# Side-chain changes in a minibinder against a Fusobacterium Hint domain-containing protein

Target sequence: MCLEENTRIFMADGSQKPIREIRIGEEVMSDSGKTQRVMNVWQGREEHMMCIELKNGSKITLTKNHPVKTVSEVKKADEINEDDEILVAYGEKYKIASISCIEYNGRVYNLDISGNFMIAEGIAVGDFGIQNRR

Starting binder sequence: SKENEKVIKALIRVFDNQMKYLKEELGVSDPEIIERKSEKFREGLEIVRERLKKGDDRERILEIGLAFIFKLVFGNAEPEDLEEDLN

This is the structural model for those sequences.
């Protein structure tokens, strides 16, 4: 459950920072509007990822099993349909422009923010500790 | 006080940063929407100023103020919601 290395995360100070640059102890914004301290940083490599693009131009690249908050429920990235609307914090919602699988040979990251959703490219996505059971 | 002013300046900076993202990255450019969010922010700031003058806890005000700004910019929030949260 990881994000592409250049994925921009909403920081507590209102700025956005690439996930590869985030360090333990920094504070990020969660989807509840409460700030959360980064307890750990996880990295790895992936060969295949999913790319979701919204009608507002937002684009996120993540692993197929990454939890994403939709209007109706939390879904894994590979379970999202073109008919779903993606929730950006506090009730703003956007329709999906495209969903694709891409080949990616690069570094990927996630954060531990104590089981919370971070805002990545404007989209609420799960932290490393959030598990999708299968 | 100077500590109170630091809280106000921090909230203003965060609002400006998040409004910039709303406009530049999310493409929200309707002047009426932008002005309405700005007006509500100014009203929220006056509530914060009053609570700081009364001696309310600065860290608590900052935390609640940051949450209000995030809800206001990226969704819907009213200054009355901020006031209730501060109570």

The target is a Hint domain-containing protein from Fusobacterium, possibly a single domain of it. The site is a set of strands and loops, with a hydrophobic patch formed by target F10, M29, A89 and I119 and polar residues such as R8, D13 and Q16 nearby.

The 87-residue binder meets it with two helices. From helix 1, V14 lies against target D13, N17 hydrogen-bonds to the D13 backbone, Y21 rests on target F10 and Q16, and E25 forms a salt bridge with target R8. From helix 3, A67 touches target G33, F70 covers the hydrophobic patch and F74 meets target F10.

All structures and outcomes here are computed predictions, and real binding may differ. Each variant is made from, and compared with, the best design so far, which I call the template.

## 1. A67R

A67R is predicted to weaken binding. The binder's alanine sits against target G33, whereas with arginine the binder cannot be placed reliably. A long, charged side chain may be hard to fit so close to the target backbone, and the template keeps A67.

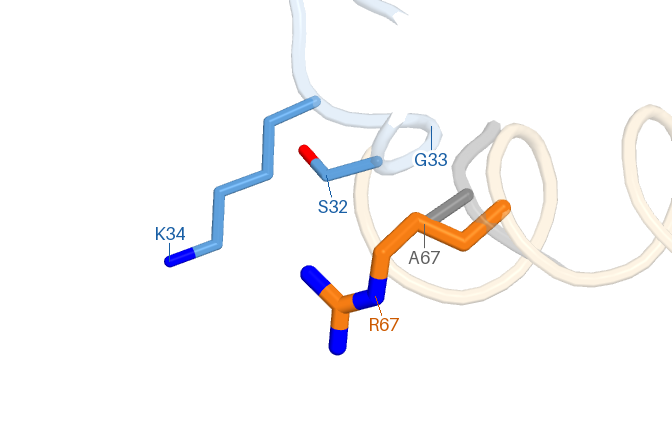
A67R near target S32, G33 and K34, with the old side chain gray, the new one orange and target residues blue. Throughout, dashed lines are the polar contacts of just the one model drawn; some don't hold up in repeat predictions, and the text doesn't count them.

## 2. Y21N

The computed effect of Y21N on binding is unfavorable. Tyrosine spans target F10 and Q16, and asparagine probably lacks the reach and nonpolar surface to do the same. That is an inference, since the variant has no dependable binding geometry.

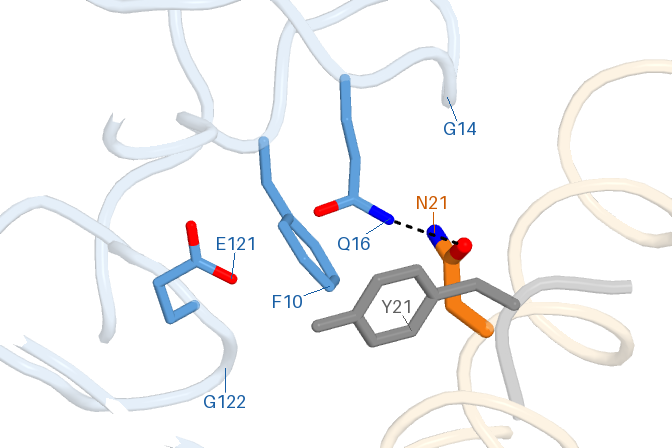
Y21N with target F10, G14, Q16 and E121.

## 3. L26D

With L26D, predicted affinity worsens. Binder L26, on helix 1, only grazes target N56, S58 and Y94, yet aspartate leaves the docking uncertain. Such light contacts explain little, though the charge may be poorly accommodated or the helix less stable.

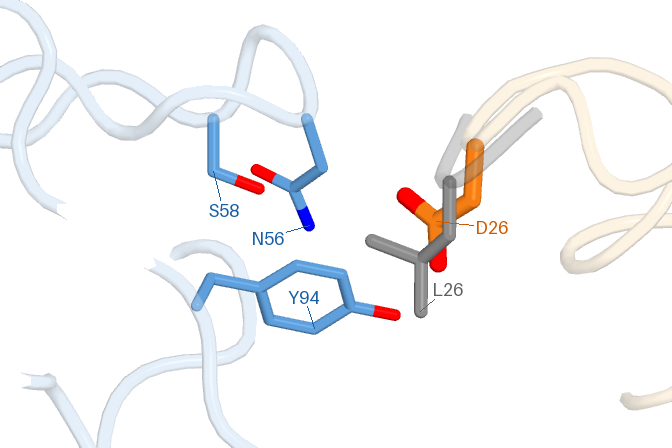
L26D laid onto the template's pose, beside target N56, S58 and Y94.

## 4. Y21F

As for Y21F, modelled binding gets worse. Phenylalanine retains the ring that lay on target F10 and Q16, but no convincing complex emerges. The hydroxyl seems to matter, although the template shows no hydrogen bond from it to the target.

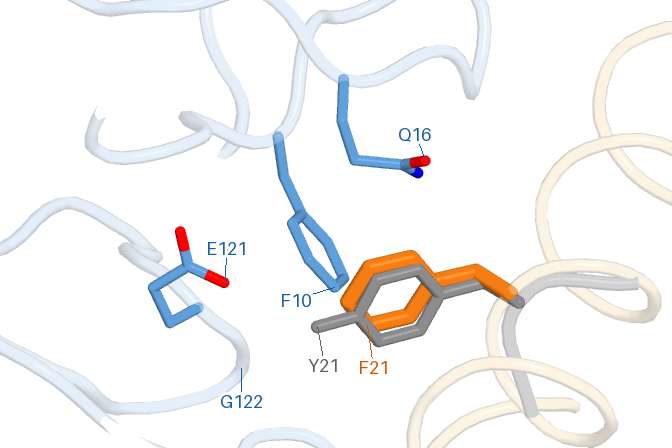
Y21F with target F10, Q16, E121 and G122.

## 5. V14I

V14I is likely a setback. Valine leans on target D13, and one added methylene is enough to put the binder's placement in doubt. Space against this target loop may be tight.

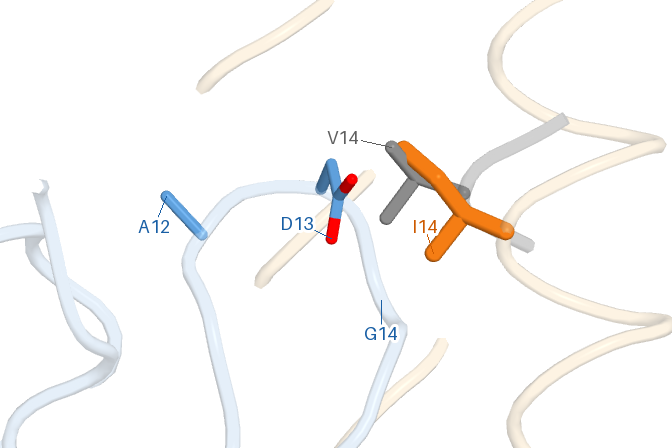
V14I beside target A12, D13 and G14.

## 6. F70V

The prediction for F70V is weaker binding. The binder's phenylalanine reaches target F10, M29, G33, A89 and I119, while the valine variant finds no clear seat. A short, branched side chain presumably leaves much of that patch uncovered.

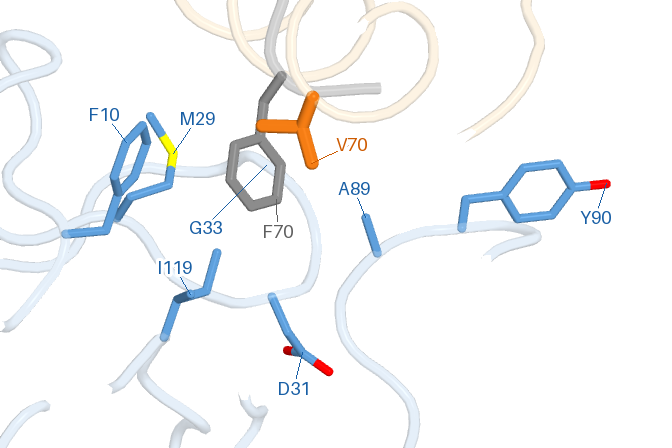
F70V among target F10, M29, G33, A89 and I119.

## 7. Y21R

Y21R has an unfavorable predicted effect on binding. Arginine has ample length, but it puts a flexible, charged chain where a ring met target F10 and Q16, and the complex becomes poorly defined. Tyrosine outperforms asparagine, phenylalanine and arginine, suggesting that ring and hydroxyl are useful together.

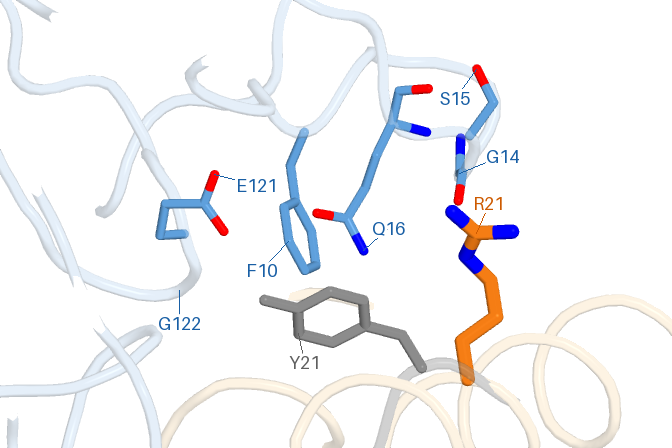
Y21R with target F10, G14, S15, Q16 and E121.

## 8. F74D

Computed affinity drops with F74D. The original ring contacts target F10, and the aspartate variant gives no trustworthy arrangement to inspect. A carboxylate would be costly to strip of water against an aromatic surface, which may be the reason. The starting design is still the template.

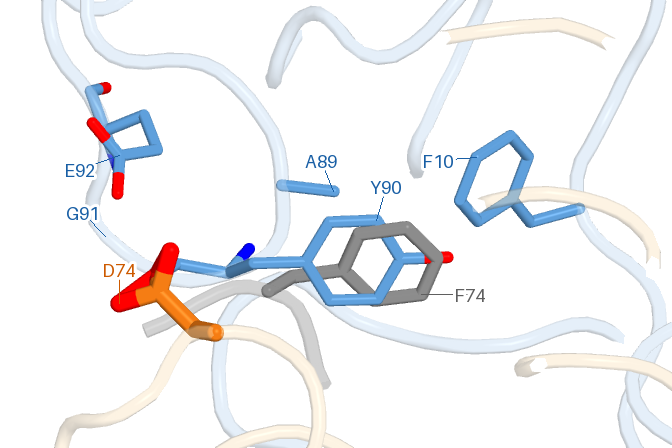
F74D near target F10, A89, Y90 and E92.

## 9. Q18L

Turning to Q18L, predicted binding gets better. The helix 1 glutamine only brushes target G14 and M29, whereas leucine settles against target F10 and G14. A nonpolar side chain plausibly completes the hydrophobic cover around F10.

Elsewhere, binder R13, N17 and E25 gain packing against target D13, S15 and R8 respectively, while binder F70 loses target G33. Q18L is carried into the template.

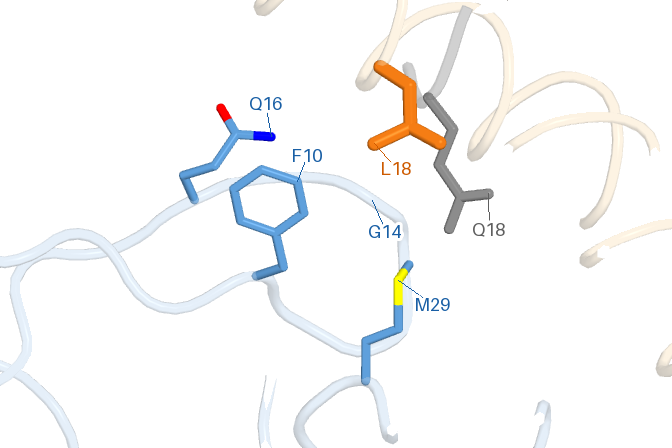
Q18L with target F10, G14, Q16 and M29.

## 10. L18Y

L18Y is likely a major setback. Tyrosine touches target F10 and G14 just as leucine does, so the contacts alone do not account for it. I suspect the larger, rigid ring or its hydroxyl fits badly here. L18 stays.

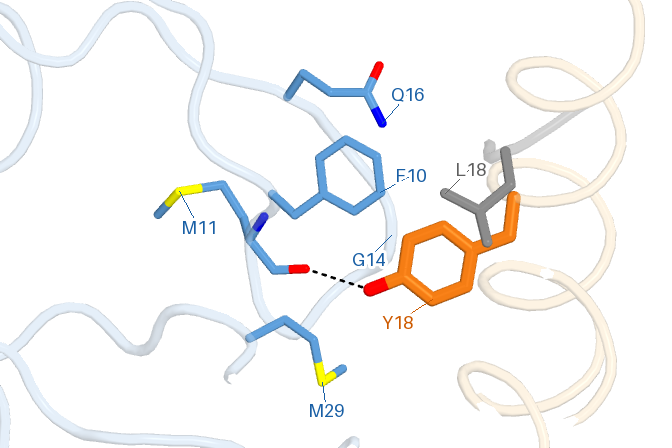
L18Y with target F10, M11, G14, Q16 and M29.

## 11. E25Y

E25Y is predicted to strengthen binding. Glutamate both lies against target R8 and forms a salt bridge with it; tyrosine keeps only the packing. Meanwhile binder Y21 gains contact with target E121 and a hydrogen bond to its backbone, and binder L26 closes on target S58.

Aromatic rings are good partners for arginine, and that pairing, with a better-seated helix 1, may outweigh the lost salt bridge. The template becomes Q18L+E25Y.

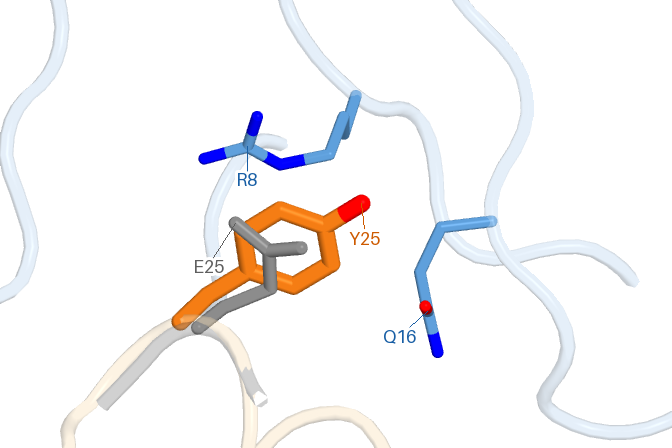
E25Y beside target R8 and Q16.

## 12. F70E

The modelled effect of F70E on binding is strongly unfavorable. In this template the ring contacts target F10, M29, A89 and Y90, and with glutamate there is no credible docking. Together with F70V, this suggests that the patch needs both bulk and hydrophobicity.

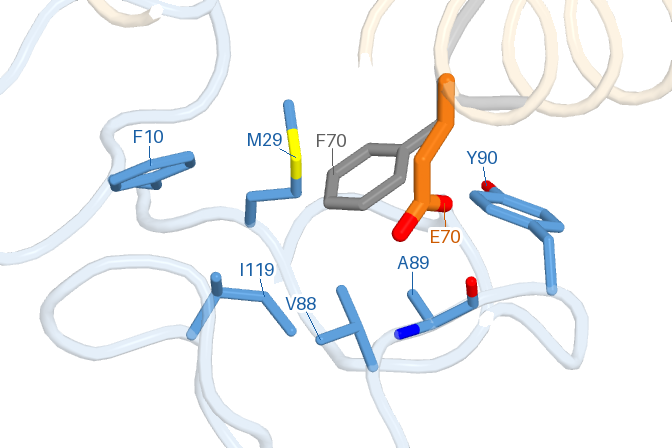
F70E laid onto the template's pose, among target F10, M29, V88, A89, Y90 and I119.

## 13. N76L

With N76L, expected affinity falls sharply. Both asparagine and leucine at this binder loop position hardly reach target E92, so direct contacts offer no explanation. Farther away, binder Y21 loses its packing and hydrogen bond with target E121, and binder L26 loses target G57. Asparagine can adopt backbone angles that leucine disfavors, so an altered loop might shift the interface. N76 is retained.

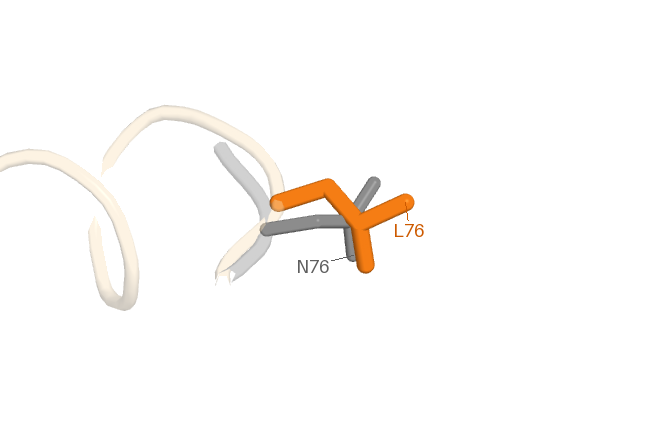
N76L on the binder, with no target residue close enough to be drawn.

## 14. K71A

When it comes to K71A, computed binding gets worse. The helix 3 lysine lies along target Y90, while alanine only skims Y90 and nearby E92. Lysine's methylene chain probably supplies useful packing against that ring. The hydrogen bond from binder Y21 to the target E121 backbone also disappears, and the template keeps K71.

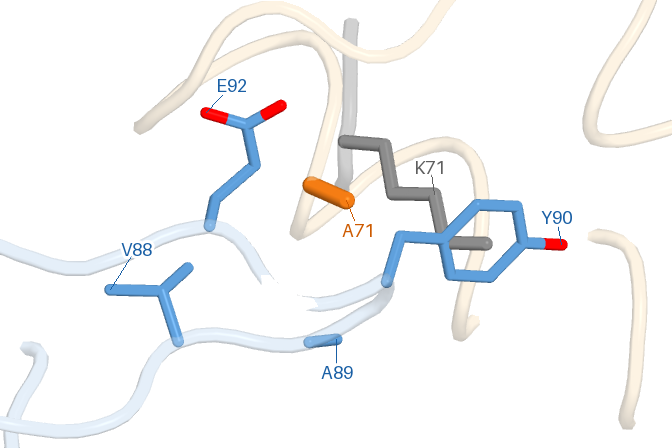
K71A near target V88, A89, Y90 and E92.

## 15. F74M

F74M is likely a wash. Methionine keeps this position's backbone hydrogen bond to target Y94 but gives up the contact with target F10, and binder Y21 no longer rests against target E121. The ring therefore looks dispensable. Nonpolar character may be what separates methionine from aspartate, although F74D was made in an earlier template. F74 remains.

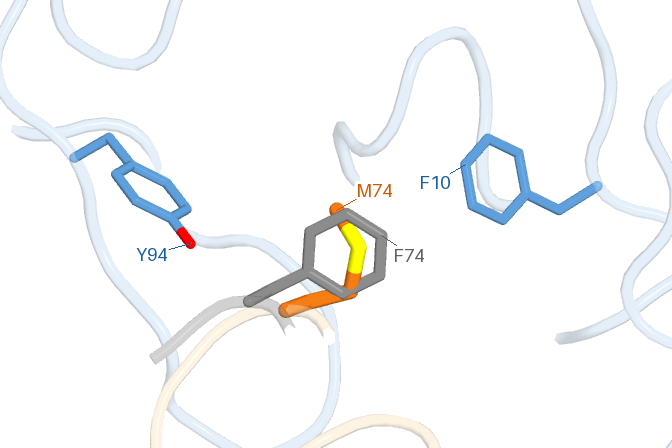
F74M with target F10 and Y94.

## 16. L66R

L66R is predicted to strengthen binding greatly. The helix 3 leucine makes only glancing contact with target G33 and Y90. Arginine hydrogen-bonds to the backbone of G33 and lies against target T35, so its reach and hydrogen-bond donors appear well suited to this polar edge.

Binder L18 also gains target M29, and binder E63 gains target G33. Binder F70 loses M29, and binder Y21 loses its bond to the target E121 backbone, so that bond alone is unlikely to explain the outcomes of N76L and K71A. L66R is kept.

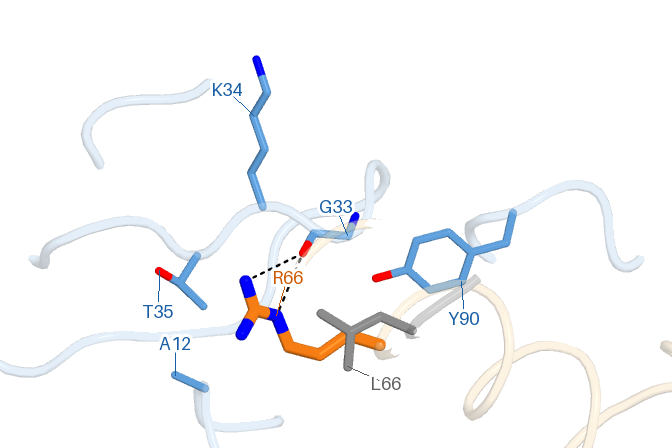
L66R with target A12, G33, K34, T35 and Y90.

## The resulting design

The best design overall is Q18L+E25Y+L66R, which is predicted to bind far better than the start and has a confidently modelled interface.

Its sequence: SKENEKVIKALIRVFDNLMKYLKEYLGVSDPEIIERKSEKFREGLEIVRERLKKGDDRERILEIGRAFIFKLVFGNAEPEDLEEDLN

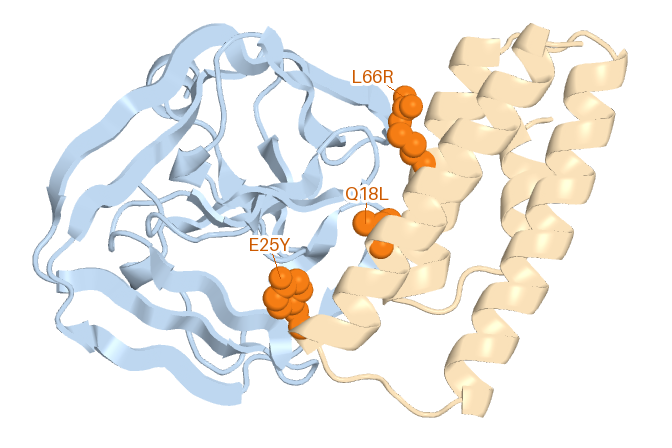
The whole final complex, with the target pale blue, the binder pale orange and the side chains of Q18L+E25Y+L66R as orange spheres.

## What this target wants from a binder

The predictions favor a hydrophobic cluster around target F10, made by binder L18, Y21, F70 and F74. Among the residues tried, position 70 does best with a large nonpolar ring, position 21 with tyrosine, and position 18 with a medium-sized aliphatic side chain. Position 74 accepts phenylalanine or methionine.

Around that cluster, they favor binder tyrosine at 25 against target R8, arginine at 66 reaching the target G33 backbone, and lysine at 71 along target Y90. In the final model, binder R13 forms a salt bridge with target D13 and binder N17 bonds to the D13 backbone, though neither position is varied.

The predictions argue against acidic residues at binder positions 26, 70 and 74, against shortening 70 or 71, and against the bulkier choices of isoleucine at 14, tyrosine at 18 and arginine at 67. They also favor keeping asparagine over leucine at binder position 76, even though it scarcely meets the target.